Designing a nanobody against an archaeal Roadblock/LAMTOR2 protein

The target is a Roadblock/LAMTOR2 domain-containing protein from Archaea, or possibly one domain of it.

Target sequence: MSELSAIRIALDELRKTEHVLDAALVSRGGMFIMGGTPKEVHRETFAAMSAIIFGAAETTSSELREHLVKVRVELAEQIVFLIGVGPKHLIAIITDLEADEEMIVQKSKGLIPKVELML

The binder is a nanobody of 124 residues, numbered sequentially rather than by an antibody scheme.

Starting sequence: QVQLVESGGGSVQAGGSLRLSCAASGSTSSLKTTAWFRQAPGKGREGVAVIDGSPKYFDAVKGRFTISQDNAKNTLYLQMNSLKPEDTAMYYCAASEFYISLELQGVPEIYDYWGQGTQVTVSS

Computed backbone of the complex, before any changes:
Amino acid sequence: MSELSAIRIALDELRKTEHVLDAALVSRGGMFIMGGTPKEVHRETFAAMSAIIFGAAETTSSELREHLVKVRVELAEQIVFLIGVGPKHLIAIITDLEADEEMIVQKSKGLIPKVELML
Amino acid sequence: QVQLVESGGGSVQAGGSLRLSCAASGSTSSLKTTAWFRQAPGKGREGVAVIDGSPKYFDAVKGRFTISQDNAKNTLYLQMNSLKPEDTAMYYCAASEFYISLELQGVPEIYDYWGQGTQVTVSS
């Protein structure tokens, strides 16, 4: 099984988790790699804006001398989680309001070894 | 959960045309990216054309092949015009439940579902 297949399978498992609506792998430079996005959203713009939000959050956490765990963008009916997966990538996860945040963070971190081997 | 079946392959002389069909069944509404791949004898599987809302083509077929889909029939098509002997290959339909960046769209390992293939033979 190639590392690309392993990343695809792990993203699919995350996307199929209860209350998860979609998930996308994004480079920290803001490039869409693979996955899904919220409906009616231009995926390149979503990837770019996700990386900007995540980078600002990392800068804030560095100023506070803390390690960033996740960014949580709470909307009226959805949450967008941004979680770093290695030095070059992040994952954007779109959920309804009832999602299990700890499970999402744990599953997202499972991608780190797969992404580091491939990308 | 998704099944793909290709048809429409056959033998033609160089310069001829063929139209391939790929019928999809099952949970087809989950599919985001569909594609045609091909494999010539002794070679690896290579991308031909991809559609993820808009069509994209690999260099070897640009201007000659057209990918399209009919969502009402859950069918993906490949219109192949101006065929060359170099187009001789087994043609495969593939699909993914993800959108895929351009750099990865030609990588077979990214696709979840595959058909069994249909043979296209182009004689001189």
């Amino acid at each position: 099984m190639s590392e690309l297949s392993a990343i695809r399978i792990a993203l699919d498992e995350l996307r199929k988790t209860e209350h998860v609506l979609d998930a996308a792998l994004v480079s920290r430079g803001g490039m869409f790699i693979m996955g899904g996005t919220p409906k009616e959203v231009h995926r390149e713009t979503f990837a770019a804006m996700s990386a900007i939000i995540f980078g600002a959050a990392e800068t804030t956490s560095s100023e506070l001398r803390e390690h960033l765990v996740k960014v949580r963008v709470e909307l009226a009916e959805q949450i967008v989680f941004l979680i770093g997966v290695g030095p070059k990538h992040l994952i954007a996860i779109i959920t309804d309001l009832e999602a299990d945040e700890e499970m999402i963070v744990q599953k997202s971190k499972g991608l780190i070894p797969k992404v580091e081997l491939m990308l | 959960q998704v099944q793909l079946v290709e048809s429409g392959g056959g033998s033609v002389q160089a310069g001829g045309s063929l139209r391939l069909s790929c019928a999809a069944s099952g949970s087809t509404s989950s599919l985001k990216t569909t594609a045609w791949f091909r494999q010539a004898p002794g070679k690896g599987r290579e991308g031909v054309a991809v559609i993820d809302g808009s069509p994209k083509y690999f260099d070897a077929v640009k201007g000659r092949f057209t990918i399209s889909q009919d969502n009402a029939k859950n069918t993906l098509y490949l219109q192949m015009n101006s065929l060359k002997p170099e187009d001789t290959a087994m043609y495969y339909c593939a699909a993914s439940e993800f959108y895929i960046s351009l750099e990865l769209q030609g990588v077979p390992e990214i696709y979840d579902y595959w058909g069994q293939g249909t043979q296209v033979t182009v004689s001189s």

The site on the target includes a helix bearing Leu4, Ser5, Arg8, Leu11, Asp12 and Arg15, a loop from Phe32 to Thr37, and Arg43 on another helix. The nanobody meets it mainly through its CDR3 loop, where all replacements lie unless noted. Every structure and effect described here is computed, and none is measured. Each step is compared with the parent sequence, meaning the best design so far.

1. Q: The binder's Leu104 rests against the target's Leu4. Were the binder to carry L104I, how would it fare relative to the parent sequence? A: Likely on par. Ile104 still meets the target's Leu4, so a hydrophobic side chain of equal size seems to serve despite its different branching. The parent sequence stays.

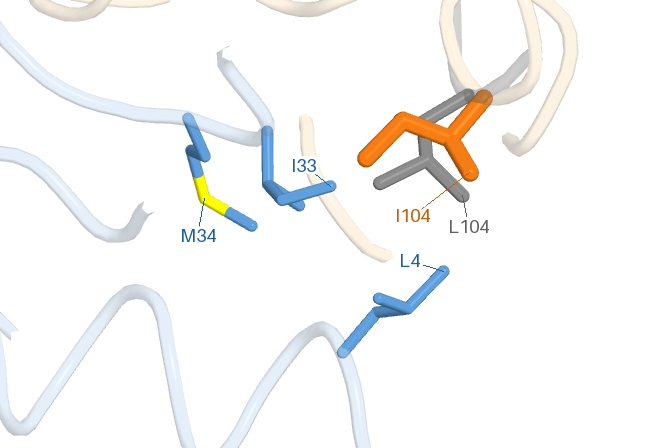
L104I beside the target's Leu4, Ile33 and Met34, with the old side chain gray, the new one orange and target residues blue. Dashes in these pictures mark polar contacts in a single prediction; some don't hold up in repeat predictions, and the text doesn't count them.

2. Q: The binder's Tyr99 lies against the target's Phe32 and Arg43, and its backbone hydrogen-bonds to that of the target's Gly35. What does Y99P do to the strength of the complex? A: It is predicted to weaken it greatly, and is dropped. No reliable bound arrangement emerges, so new contacts cannot be described. Proline lacks both an aromatic ring and a backbone NH, and either loss could matter.

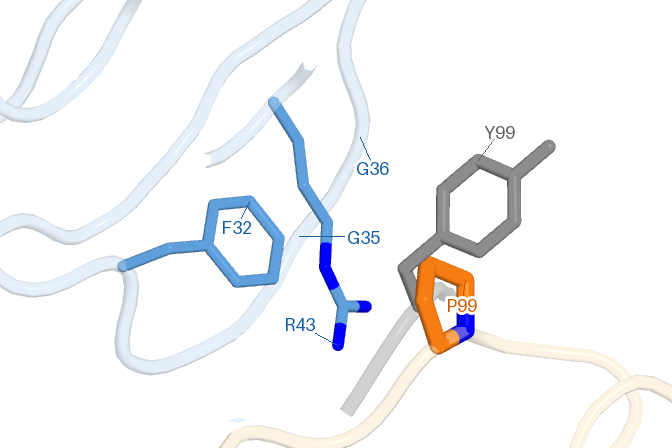
Y99P with the target's Phe32, Gly35 and Arg43.

3. Q: The binder's Ser101 touches the target's Ile33 and hydrogen-bonds to its backbone through both main chain and hydroxyl. Does S101A make a weaker binder? A: Not weaker, just about equivalent in the prediction. Ala101 keeps the contact and the main-chain bond, which suggests the hydroxyl is dispensable. The parent sequence stays.

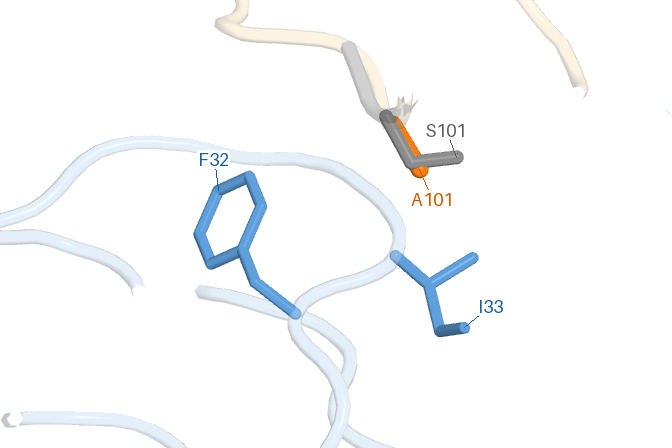
S101A with the target's Phe32 and Ile33.

4. Q: The binder's Phe98 nestles among the target's Arg8, Leu11, Asp12, Arg15 and Gly35. The binder's Ile110 touches the target's Leu4 and Met34, and its backbone bonds to Arg8. How would F98V+I110E fare? A: Likely worse, so the pair is discarded. Val98 no longer reaches the target's Leu11 or Asp12, while Glu110 loses the target's Leu4 and gains a hydrogen bond to Ser5. The salt bridge from the binder's Glu97 to the target's Arg15 also disappears. Reduced hydrophobic contact is a plausible cause, but this step cannot divide the blame.

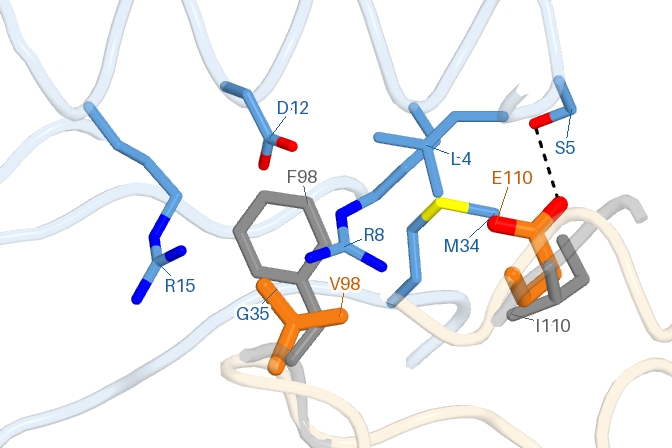
F98V+I110E with the target's Leu4, Ser5, Arg8, Asp12, Arg15 and Met34.

5. Q: The binder's Tyr99 has its ring against the target's Phe32 and Arg43. What does Y99I do to the complex? A: It is predicted to weaken it greatly, and is not kept. Ile99 touches the same residues and retains the backbone bond to the target's Gly35, so the contacts alone do not explain the drop. A flat ring may suit the neighboring phenyl and guanidinium groups better than a branched aliphatic chain does.

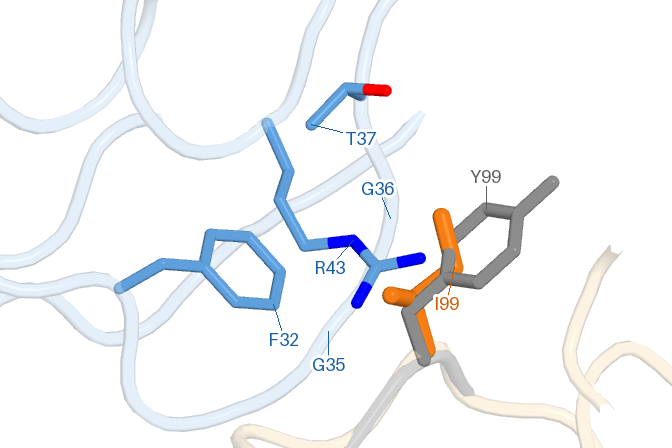
Y99I with the target's Phe32, Gly35 and Arg43.

6. Q: Besides Tyr99 at the target's Phe32 and Arg43, the binder has Asp112 in a salt bridge with the target's Arg8. Does Y99L+D112I make a weaker binder? A: Yes, a weaker binder by prediction, and the parent sequence stays. Leu99 keeps the tyrosine's partners, while Ile112 touches the target's Arg8 but cannot pair with its charge. The binder's Ile100 gains a backbone bond to the target's Arg43. The missing ring, the missing charge or both could be responsible.

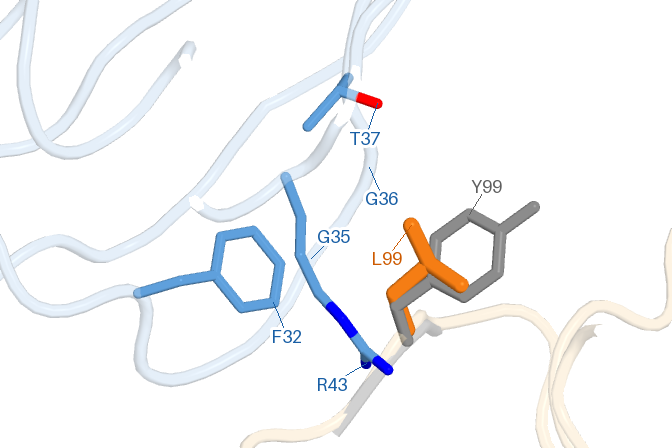
Y99L with the target's Phe32, Gly35 and Arg43.

7. Q: The binder's Tyr99 again offers its ring to the target's Phe32 and Arg43. Were the binder to carry Y99W, how would it fare? A: Likely on par, leaving the parent sequence in place. Trp99 keeps both contacts and the backbone bond to the target's Gly35. Together with the earlier replacements here, this suggests that an aromatic surface matters more than tyrosine's hydroxyl.

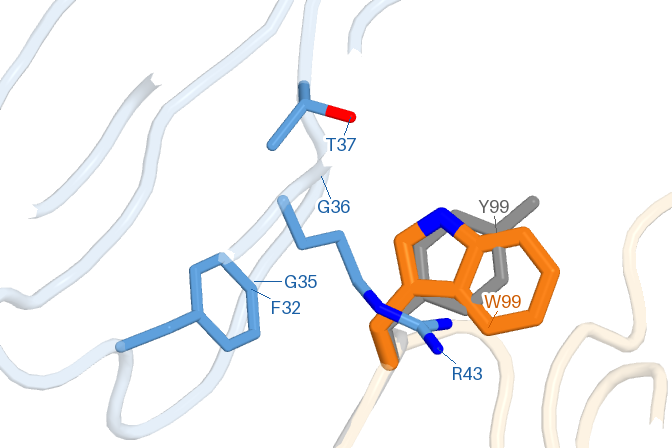
Y99W with the target's Phe32, Gly35 and Arg43.

8. Q: The binder's Leu104 contacts the target's Leu4. What does L104V do to the complex? A: It is predicted to weaken it, and is set aside. Val104 still touches the target's Leu4, and the shifts elsewhere match those of the tolerated L104I. The contacts leave the difference unexplained, though valine, one carbon smaller, may fill the space less well.

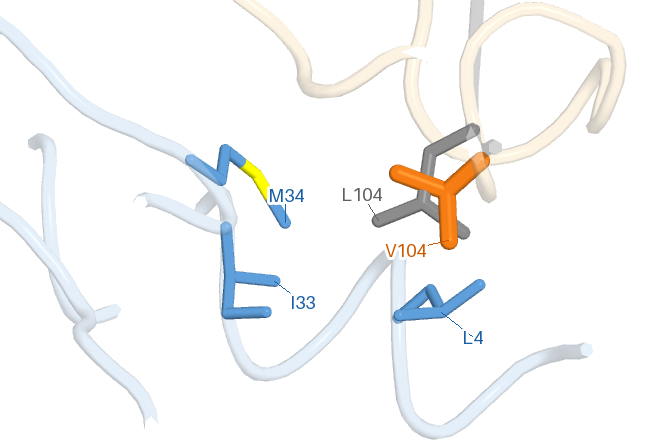
L104V with the target's Leu4, Ile33 and Met34.

9. Q: The backbone of the binder's Glu109 hydrogen-bonds to the target's Ser5 and Arg8, and the binder's Asp112 pairs with that same arginine. Does E109D+D112E make a weaker binder? A: Not weaker; predicted stronger, in fact, and both replacements enter the parent sequence. Asp109 gives up the old bonds to touch and hydrogen-bond with the target's Ser2, while Glu112 keeps the salt bridge. Both charges are preserved, so the altered lengths may place them better, though neither replacement can be credited alone.

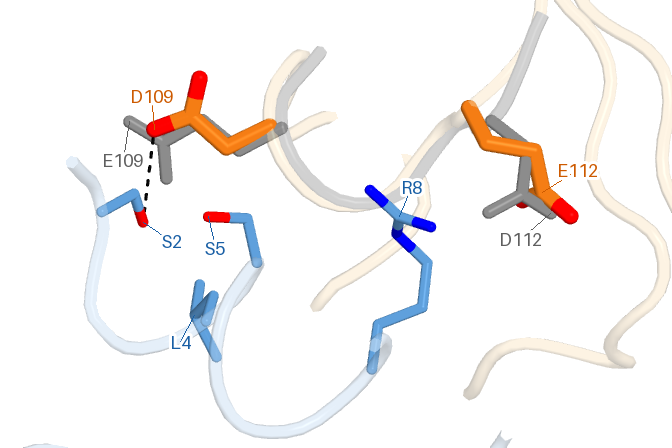
E109D+D112E with the target's Ser2, Ser5 and Arg8.

10. Q: The binder's Tyr111 only grazes the target's Arg8, while the binder's Glu112 forms a salt bridge with it. How would Y111E+E112Q fare? A: Likely far worse, and neither is kept. Glu111 remains marginal, and neutral Gln112 touches the target's Arg8 without the bridge. The binder's Glu97 also loses its bridge to the target's Arg15, and the binder's Phe98 loses the target's Leu11 and Asp12. Lost charge pairing may combine with a shift of the loop.

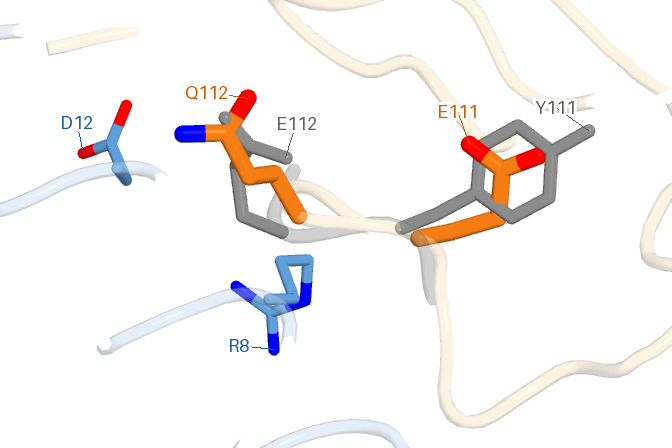
Y111E+E112Q with the target's Arg8 and Asp12.

11. Q: The binder's Val107 leans on the target's Leu4, and the binder's Tyr111 hardly meets the target's Arg8. What does V107T+Y111H do to the complex? A: It is predicted to weaken it greatly, so the parent sequence stays. Thr107 and His111 make much the same contacts as before, but the binder's Glu97 loses its bridge to the target's Arg15. Threonine's hydroxyl may suit a leucine neighbor poorly, or Tyr111 may support the binder's loop. Neither idea is tested separately.

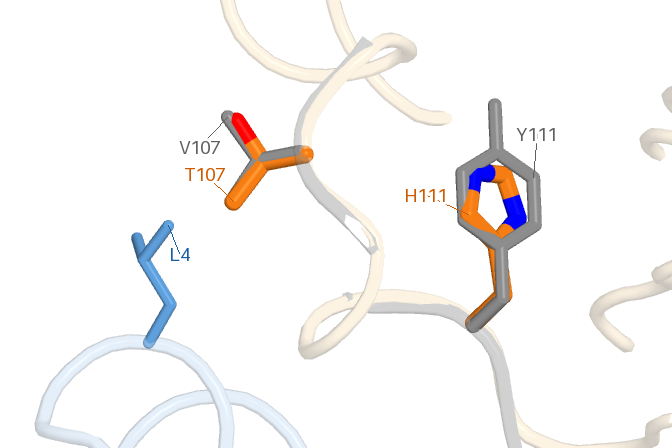
V107T+Y111H with the target's Leu4.

12. Q: The binder's Lys32, in CDR1, has no lasting contact with the target. Does K32R make a weaker binder? A: No, it is predicted to be stronger, and joins the parent sequence. Arg32 forms a salt bridge with the target's Asp22, and the binder's Asp109 gains a backbone bond to the target's Arg8. Arginine's longer reach and broad guanidinium group probably engage a carboxylate that lysine misses.

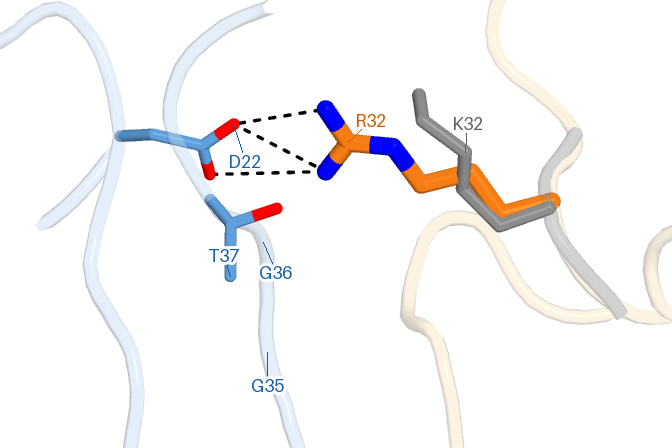
K32R with the target's Asp22, Gly35, Gly36 and Thr37.

13. Q: The binder's Ser101 holds the target's Ile33 through contact and two hydrogen bonds. Were the binder to carry S101L, how would it fare? A: Likely on par, so serine stays. Leu101 keeps the main-chain bond, loses the hydroxyl's bond and additionally touches the target's Met31, while the binder's Ile110 loses the target's Leu4. As with alanine, the backbone seems to matter more than the side chain.

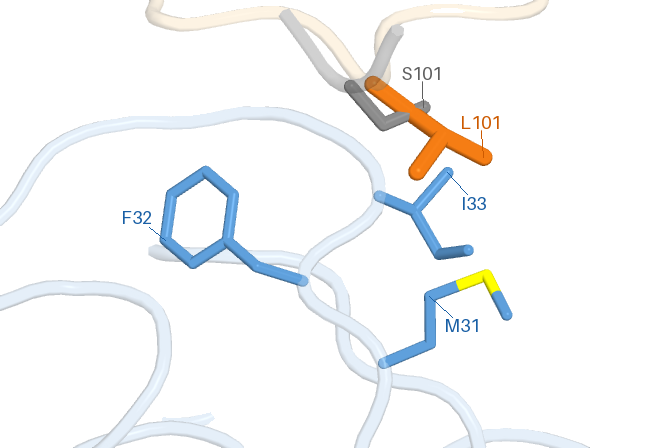
S101L with the target's Met31, Phe32 and Ile33.

14. Q: The binder's Phe98 spans the target's Arg8, Leu11, Asp12, Arg15 and Gly35. What does F98V alone do to the complex? A: It is predicted to weaken it, and phenylalanine stays. Val98 picks up the target's Met34 but loses Leu11 and Asp12. The binder's Arg32 and Glu97 also lose their bridges to the target's Asp22 and Arg15, respectively. The large ring appears to fill this space and steady the neighboring pairs, and its removal may account for some of the loss in step 4.

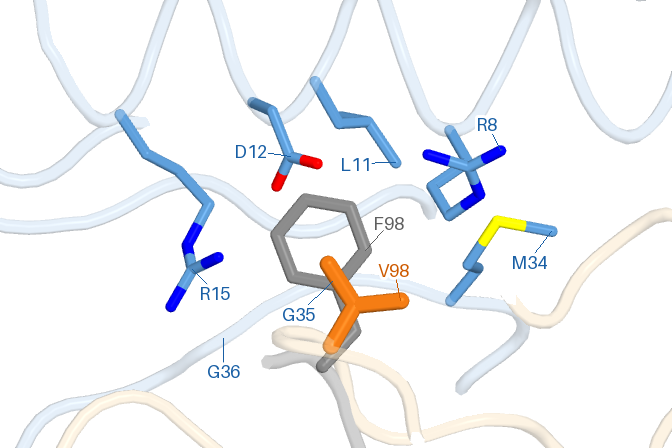
F98V with the target's Arg8, Leu11, Asp12, Arg15, Met34 and Gly35.

15. Q: The binder's Ile100 just brushes the target's Phe32 and Ile33. Does I100F make a weaker binder? A: Not weaker; the prediction is stronger, and Phe100 enters the parent sequence. Its ring settles against the target's Met34, and the binder's Leu104 now reaches the target's Ile33. The added hydrophobic contact apparently outweighs the loss of hydrogen bonds from the binder's Ser101 hydroxyl and Asp109 backbone, and of its Val107 contact with the target's Leu4.

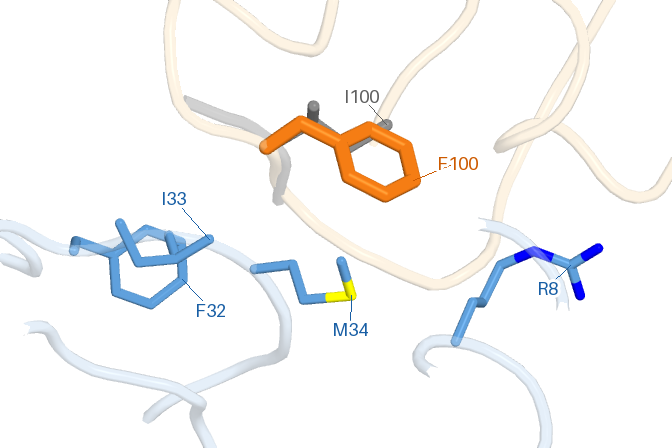
I100F with the target's Phe32, Ile33 and Met34.

16. Q: The binder's Leu104 now touches the target's Leu4 and Ile33. How would L104I fare in this setting? A: Likely on par, so leucine stays. Ile104 keeps both partners and adds the target's Met34, and the binder's Val107 regains the target's Leu4. The two isomers again seem interchangeable, and extra contacts need not bring a predicted gain.

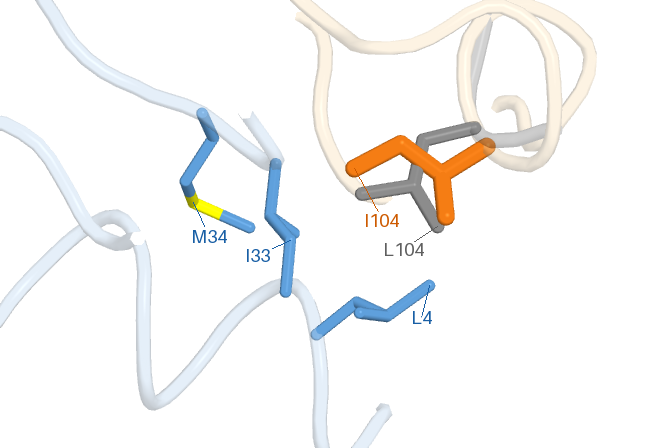
L104I with the target's Leu4, Ile33 and Met34.

The best design overall comes from step 15 and carries K32R+I100F+E109D+D112E. Its interface is modelled with confidence, and it is predicted to bind far better than the starting design.

Final sequence: QVQLVESGGGSVQAGGSLRLSCAASGSTSSLRTTAWFRQAPGKGREGVAVIDGSPKYFDAVKGRFTISQDNAKNTLYLQMNSLKPEDTAMYYCAASEFYFSLELQGVPDIYEYWGQGTQVTVSS

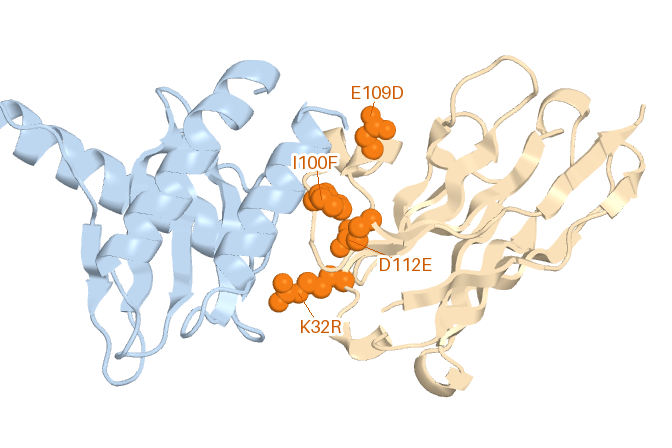
The whole final complex, with the target pale blue, the binder pale orange and the side chains that differ from the start as orange spheres.

For this target, the predictions favor an aromatic core in the binder's CDR3: Phe98 against the target's first helix, tyrosine or tryptophan at 99 against the target's Phe32 and Arg43, and Phe100 on the target's Met34. Binder position 104 does best with leucine or isoleucine beside the target's Leu4, while 101 bonds through its backbone and accepts serine, alanine or leucine.

Around that core, they favor complementary charges: the binder's Arg32 with the target's Asp22, and the binder's Glu112 with the target's Arg8, adopted together with Asp109 at the target's Ser2. The binder's Asp52 and Glu97 also keep their bridges to the target's Arg43 and Arg15, though neither is varied.

They disfavor valine at binder positions 98 and 104, and proline or aliphatic side chains at 99. Neutralizing 112, replacing Tyr111 and making 107 or 110 polar also look best avoided, although that evidence comes only from paired replacements.